# Design review: a nanobody against a Chloroflexota clan AA aspartic protease

Target sequence: MVREDSVMGIFSVEISIGDIERRQWVDLSATVDTGGFMMSIPGSLLQAIEVTPTFTENVRMADGRTRTLDVGHVWLKLNGREVITYVAFNDDYTTPLLGSLALETLRMYVDPVEQRLLPMDSIPL

Starting nanobody (VHH): QVQLVESGGGLVQAGDSLTLSCAASGRTSSIVLMGWFRQHPGKEREFVASIGARNGATYYADSVKGRFTISRDDVKNMVYLQMNSLKPEDTAVYYCAAYGPNSRTSPDSIYAYWGQGTQVTVSS

Co-folded model of the target and the binder:
Amino acid sequence: MVREDSVMGIFSVEISIGDIERRQWVDLSATVDTGGFMMSIPGSLLQAIEVTPTFTENVRMADGRTRTLDVGHVWLKLNGREVITYVAFNDDYTTPLLGSLALETLRMYVDPVEQRLLPMDSIPL
Amino acid sequence: QVQLVESGGGLVQAGDSLTLSCAASGRTSSIVLMGWFRQHPGKEREFVASIGARNGATYYADSVKGRFTISRDDVKNMVYLQMNSLKPEDTAVYYCAAYGPNSRTSPDSIYAYWGQGTQVTVSS
């Protein structure tokens, strides 16, 4: 029997989130969740730094239920890299989550054994 | 460090209005977001309303939209929750909370600073 794939580890990283015009930045501890696609942040915080939603998406929550969430764009800083990525406006007392889209845009991936982010040398086209 | 003190709770009748106040002190210039939460007996805390400390943008839970109004006074470092058309189901301990970029957050909540709570009881 091959070893069962390890349960995706949960660890946190420090990020900075900024509005598209780079006028306001906030620092957060976000949980890395490679099982999720889109970064999610409490919507009240995004609104407080003037991030506005531009569309909605149907998303599958961790408990398996589907919801419609507002989606916008933010600058994301992590480990000296800075990109624009999508952000879902989540409930106000939820944990900030860093999903696979943001990680790939940053050119990073998760080492689940060491529970850390590693850089990529290149991205697929 | 930020300290938050709530006041204005009490016993009122259904349909009445009540205003809660939250005084912020300490390093208040770092506050980005302030909010109100409430805790019903035997339940987890739930979000009520929030206001951006810089831009004044407000956000409300569905259960209070149209009845509650959050506001601020930047000179006094005060945040208010005006509660109108109160219902017995609004009975709870109400907490003021704050987030700032230099506050230590946990993965479970962005709010690092909390007040002691003020009781609101709405009788029928």
């Amino acid at each position: 029997m091959v070893r069962e794939d390890s349960v995706m580890g949960i660890f946190s990283v420090e990020i900075s989130i900024g509005d598209i015009e780079r006028r306001q930045w906030v620092d957060l501890s976000a949980t890395v969740d490679t099982g999720g696609f889109m970064m999610s942040i409490p919507g009240s915080l995004l609104q407080a730094i003037e991030v506005t939603p531009t569309f909605t998406e149907n998303v599958r929550m961790a408990d398996g239920r589907t919801r419609t969430l507002d989606v916008g764009h933010v600058w994301l800083k992590l480990n000296g890299r800075e990109v624009i990525t999508y952000v879902a406006f989540n409930d106000d007392y939820t944990t900030p989550l860093l999903g696979s889209l943001a990680l790939e845009t940053l050119r990073m991936y998760v080492d689940p054994v060491e529970q850390r982010l590693l850089p990529m040398d290149s991205i697929p086209l | 460090q930020v300290q938050l003190v709530e006041s204005g709770g009490g016993l009122v009748q259904a349909g009445d209005s009540l205003t809660l106040s939250c005084a912020a002190s300490g390093r208040t210039s770092s506050i980005v977001l302030m909010g109100w939460f409430r805790q019903h007996p035997g339940k987890e805390r739930e979000f009520v309303a929030s206001i951006g400390a810089r831009n004044g943008a407000t956000y409300y839970a569905d259960s209070v939209k149209g009845r509650f109004t959050i506001s601020r006074d930047d000179v006094k470092n005060m945040v208010y929750l005006q509660m109108n058309s109160l219902k017995p189901e609004d009975t709870a301990v109400y907490y003021c909370a704050a987030y700032g970029p230099n506050s230590r957050t946990s993965p479970d909540s962005i709010y690092a600073y909390w007040g002691q709570g003020t009781q609101v009881t709405v009788s029928s």

The target is a clan AA aspartic protease from a Chloroflexota bacterium. The site spans its helix from S44 to I49, strand residues including W25 to S29, and a loop carrying D92, Y93, T95 and P96. Every structure and binding outcome here comes from computation, not measurement.

Numbering is sequential along each chain and follows no antibody scheme. Residues belong to the nanobody unless assigned to the target. Each mutant is compared with the parent sequence, meaning the best design so far. The first parent is the starting nanobody, which cannot be placed on the target with confidence.

## Side chains across the three CDRs

Together, L33F in CDR1 and N55S in CDR2 appear to impair predicted binding. One adds an aromatic ring and the other shortens a polar side chain. Neither mutant nor parent has a reliable pose, so contacts cannot explain the loss.

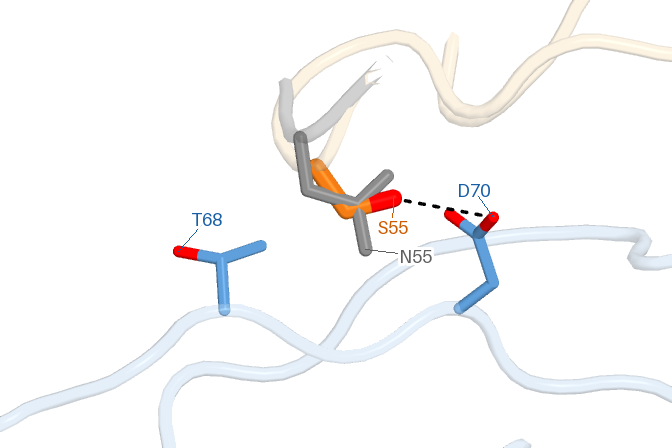
N55S is shown near target T68 and D70, with the old binder laid onto the new pose, the old side chain gray, the new one orange and target residues blue. Each close-up shows one of several predicted models, with close polar atoms joined by dashes; the text follows the consensus of the predictions, so the two can differ.

For A57F in CDR2, the prediction is weaker binding than the parent sequence. A methyl side chain becomes a bulky aromatic one, but the nanobody's placement remains uncertain, leaving no structural explanation.

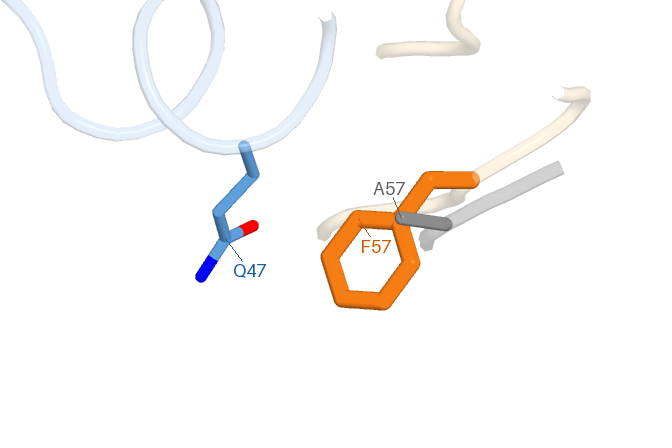
A57F is shown with target Q47.

The P101I change in CDR3 seems to hurt predicted binding. Isoleucine removes proline's backbone constraint and offers a branched hydrocarbon, yet no dependable pose emerges to show what it touches. The starting sequence remains the parent.

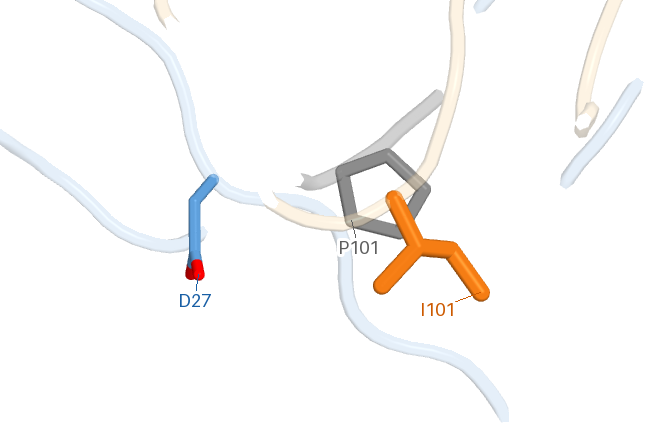
P101I is shown with target D27.

## Position 59 and the target helix

The predicted consequence of Y59N in CDR2 is much stronger binding. The nanobody now takes a defined pose, with N59 resting against target S44 and hydrogen bonding to target Q47. A compact amide that can both donate and accept hydrogen bonds plausibly suits these polar helix residues better than a large phenol ring. Y59N is carried forward.

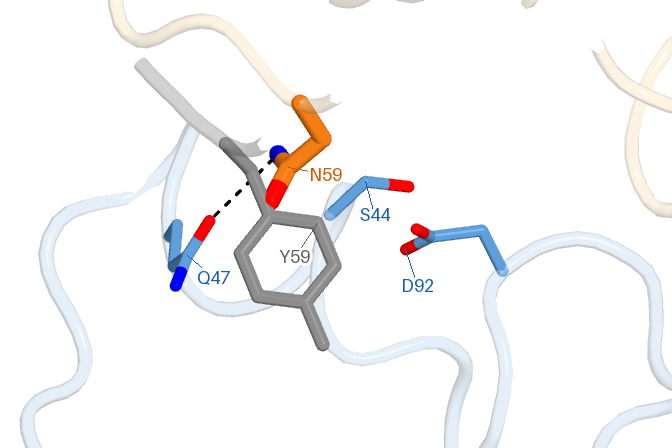
Y59N is shown with target S44, Q47 and D92.

N59E appears to weaken modelled binding. Glutamate still lies against target S44 and Q47, but the hydrogen bond to the latter is gone. Its charged carboxylate cannot donate a hydrogen bond, which may be why touching the same residues is not enough. N59 stays.

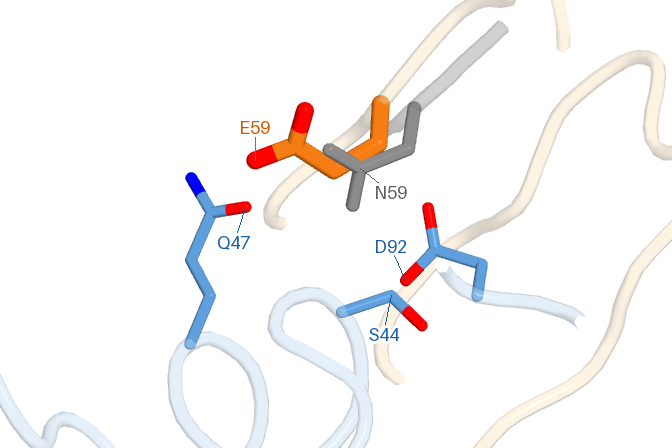
N59E is shown with target S44, Q47 and D92.

## Contacts with the helix, the strands and the T95 loop

With G52A in CDR2 and D108E in CDR3, binding is predicted to fall below that of the parent sequence. A52 presses against target A48, which glycine only grazes, while N55 loses its own packing on that residue. E108 keeps the backbone hydrogen bond that D108 makes to target T95. The added methyl may displace N55, though the effects of the two changes cannot be separated.

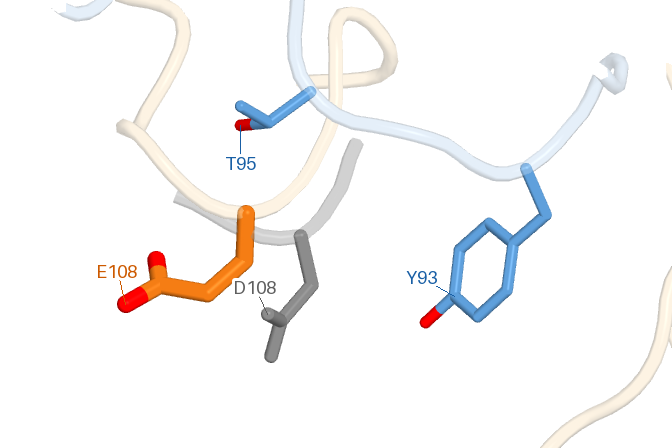
D108E is shown with target Y93 and T95.

The V32I and L33Q changes in CDR1 seem to hurt predicted binding badly. In the parent, V32 sits against target V26, and L33 against target S44 and L45; the mutant has no reliable placement. A polar amide may be a poor partner for target L45, but the larger isoleucine could also contribute.

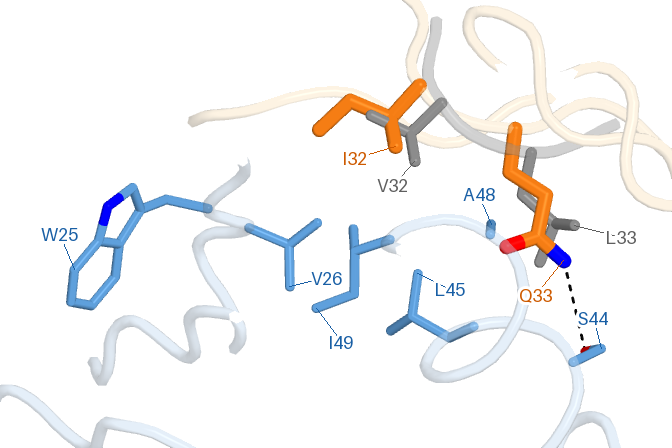
V32I and L33Q are shown with target W25, V26, S44, L45, A48 and I49.

The expected consequence of S106T and P107L in CDR3 is roughly preserved binding. Residue 106 only brushes target T95 before and after, and residue 107 keeps its backbone hydrogen bond to the same threonine. A main-chain bond can survive a side-chain swap, which probably explains the tolerance. Neither change is carried forward.

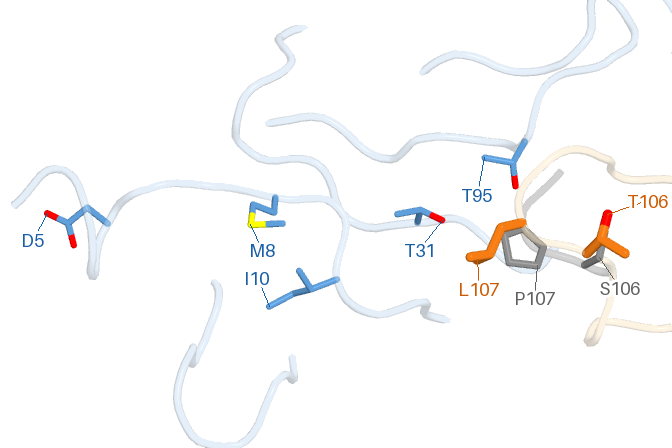
S106T and P107L are shown with target D5, M8, I10, T31 and T95.

L33F with N59Y appears to impair predicted binding severely. The parent holds target S44 and L45 through L33, and target S44 and Q47 through N59, whereas the mutant cannot be positioned confidently. Restoring tyrosine undoes the earlier gain and could account for the loss alone, so this says little about phenylalanine at 33.

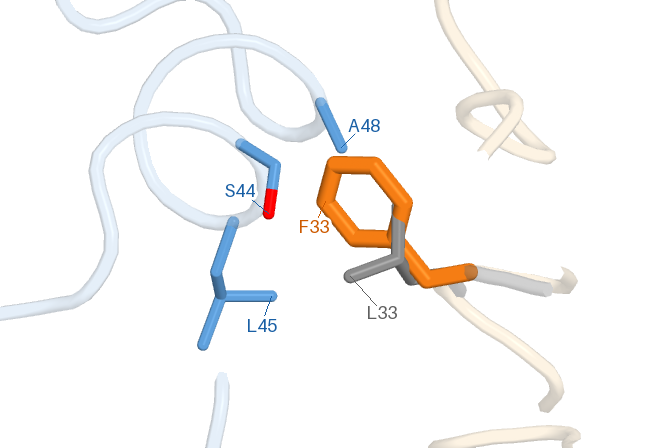
L33F is shown with target S44, L45 and A48, the mutant laid onto the parent's pose.

For R54P in CDR2 with I110V in CDR3, the computed call is far weaker binding. The parent's R54 hydrogen bonds to target Q24, and I110 nestles among target P42, L45 and P96. No clear pose survives the changes. Valine may underfill that hydrophobic patch, while proline cannot supply arginine's hydrogen bond and may distort CDR2; either could be responsible.

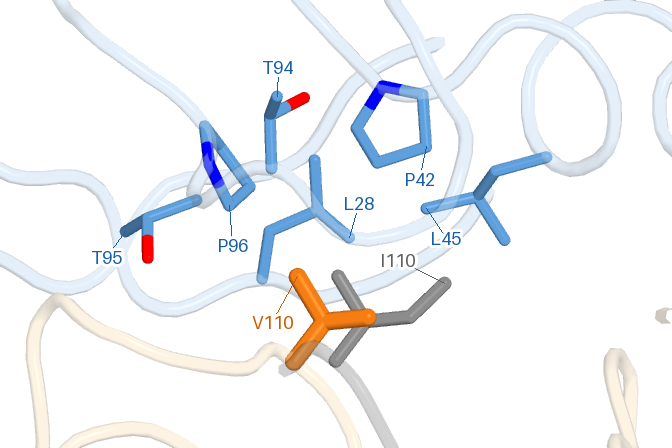
I110V is shown with target L28, P42, L45, T94, T95 and P96.

## Position 55 and the end of the helix

The N55W and S109A changes, in CDR2 and CDR3, seem to do serious harm to predicted binding. In the parent, N55 hydrogen bonds to the backbone of target Q47 and leans on target A48, while S109 touches target Y93. The mutant lacks a trustworthy pose. Tryptophan may be too bulky for the end of the helix, although S109A may share the blame.

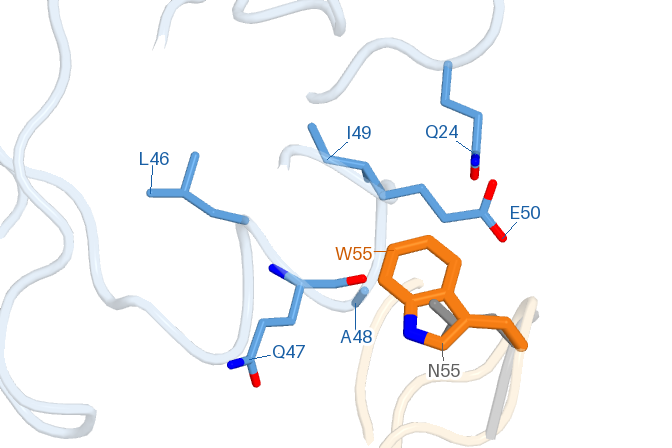
N55W is shown with target Q24 and L46 through E50, the mutant laid onto the parent's pose.

The predicted consequence of N55K alone is greatly weakened binding. Asparagine's contacts with target Q47 and A48 again give way to an uncertain placement, this time traceable to one position. Lysine can donate hydrogen bonds too, so the likely requirement is a short, neutral side chain that reaches the helix backbone at the proper distance.

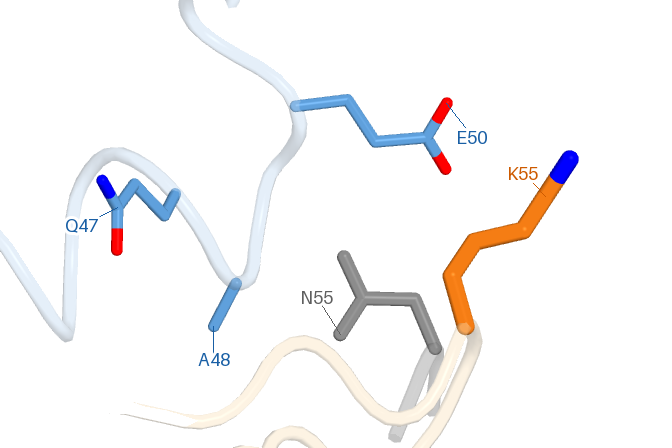
N55K is shown with target Q47, A48 and E50.

## CDR3 with partners in CDR1 and CDR2

L33A with P107Y appears to reduce modelled binding sharply. The parent's L33 covers target S44 and L45, and P107 makes a backbone hydrogen bond to target T95; the mutant finds no convincing pose. Alanine probably leaves a gap against the helix. Position 107 accepts leucine in an earlier mutant, but tyrosine is larger and cannot be assumed harmless.

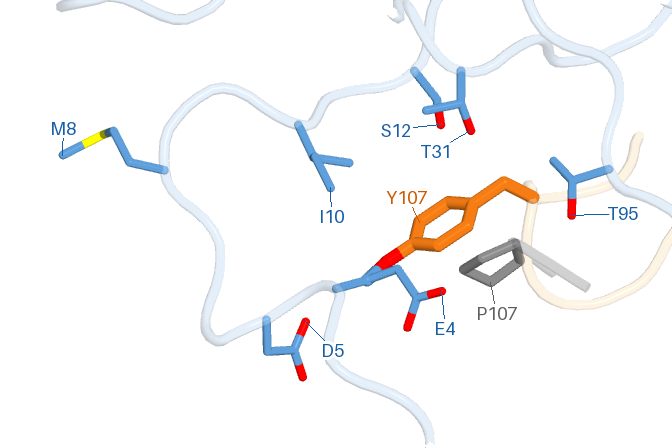
P107Y is shown with target E4, D5, M8, I10, S12, T31 and T95.

For P101R with S109T, both in CDR3, the prediction is improved binding over the parent sequence. Where proline only skims target D27, R101 hydrogen bonds to the backbone of target W25. T109 gives up serine's contact with target Y93, but the unchanged T105 gains a hydrogen bond to the backbone of target S29. These bonds along the strand plausibly outweigh the lost packing. Both changes join Y59N in the parent.

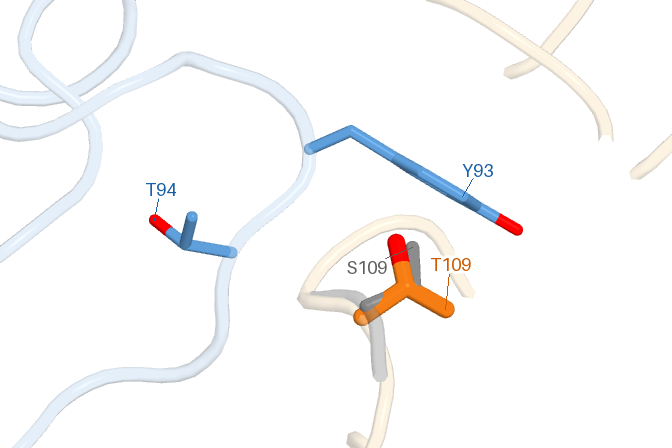
S109T is shown with target Y93 and T94.

The N59Y and T109S changes seem to hurt predicted binding. Y59 lies against target D92, giving up asparagine's packing on target S44 and hydrogen bond to target Q47. Residue 109 makes no lasting contact in either form, which points to position 59 as the likelier cause. This mutant differs from the starting nanobody only by P101R yet has a defined pose, suggesting that arginine helps in its own right.

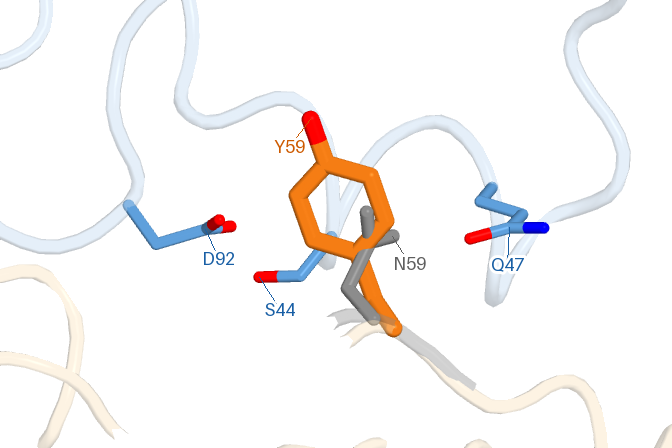
N59Y is shown with target S44, Q47 and D92.

The computed consequence of L33K and I110Y is far weaker binding. In the parent, L33 meets target S44 and L45, and I110 fits among target L28, P42, L45 and P96. The mutant cannot be placed reliably. A charge beside target L45 and an oversized ring in the hydrophobic patch are both plausible causes.

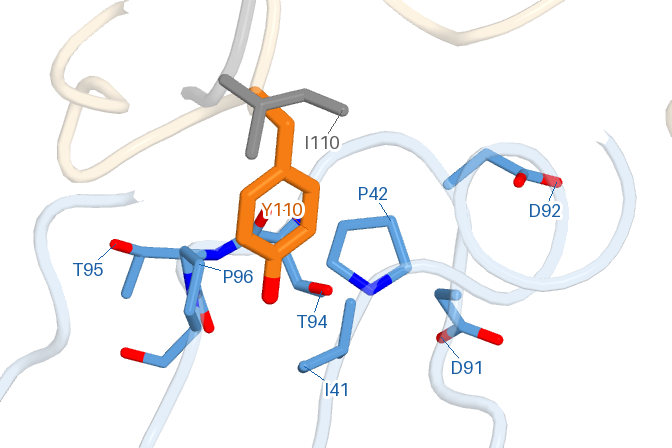
I110Y is shown with target I41, P42, D91, D92, T94, T95 and P96, the mutant laid onto the parent's pose.

R54N in CDR2 with G100A in CDR3 appears to improve predicted binding. In this parent, R54 only grazes target Q24, as does its replacement, and neither G100 nor A100 has a steady target contact. The contacts therefore do not explain the gain. Alanine might stiffen CDR3, but neither change is tested alone. Both are kept.

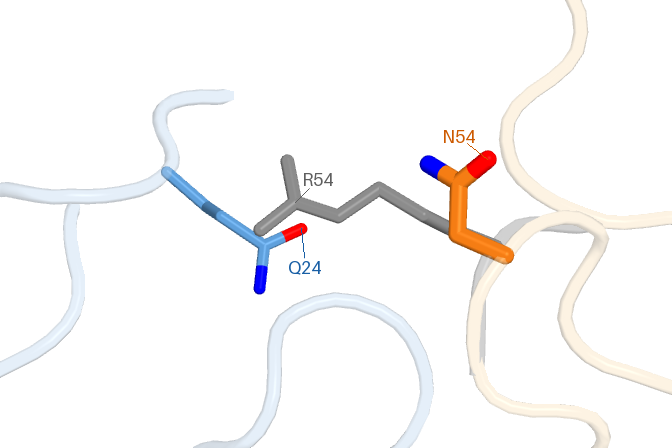
R54N is shown with target Q24.

## The whole interface

The best design overall: QVQLVESGGGLVQAGDSLTLSCAASGRTSSIVLMGWFRQHPGKEREFVASIGANNGATNYADSVKGRFTISRDDVKNMVYLQMNSLKPEDTAVYYCAAYARNSRTSPDTIYAYWGQGTQVTVSS

It carries R54N, Y59N, G100A, P101R and S109T. It is predicted to bind far better than the starting nanobody, though confidence in the modelled interface is only moderate.

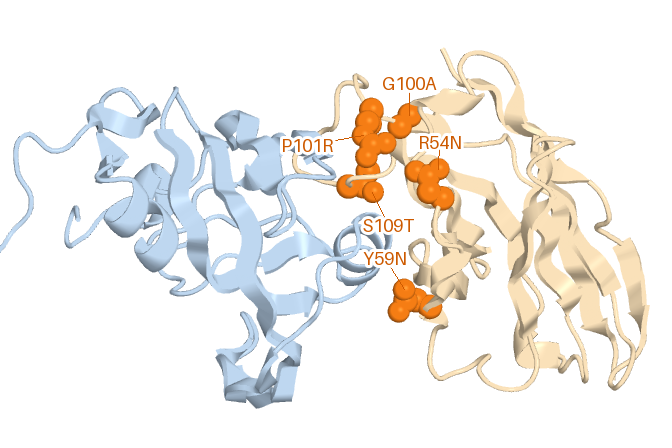
The final complex is shown with the target pale blue, the nanobody pale orange and side chains that differ from the start as orange spheres.

## What this target wants from a binder

At the target helix, the predictions favor small, neutral amides. N59 meets target S44 and Q47, and outperforms both tyrosine and glutamate. N55 reaches the backbone of target Q47 and rests on target A48. Avoid lysine at 55, and treat tryptophan there as suspect.

Around target L45, they favor medium-sized aliphatic side chains: L33 against the helix, and I110 in the patch that also includes target L28, P42 and P96. Every mutant altering either position is predicted to bind worse, although each carries a second change. Shrinking or enlarging these residues looks risky, as does making position 33 polar or charged.

Along the target strand, they favor hydrogen bonds to the backbone: R101 to target W25, Y99 to target D27 and T105 to target S29. Aromatic rings add packing, with Y99 on target V26, L28 and L45, framework F37 on target Y93 and framework F47 on target D92. These aromatics and T105 are never varied, so their value is inferred from the structure alone.

P107 touches target S12 and makes a backbone hydrogen bond to target T95, a bond that survives S106T with P107L, so this stretch offers some room for modest changes. N54 and A100 are best kept as a pair. Overall, the predictions favor keeping both helix-facing asparagines, L33, I110 and R101, without adding bulk or charge against the helix.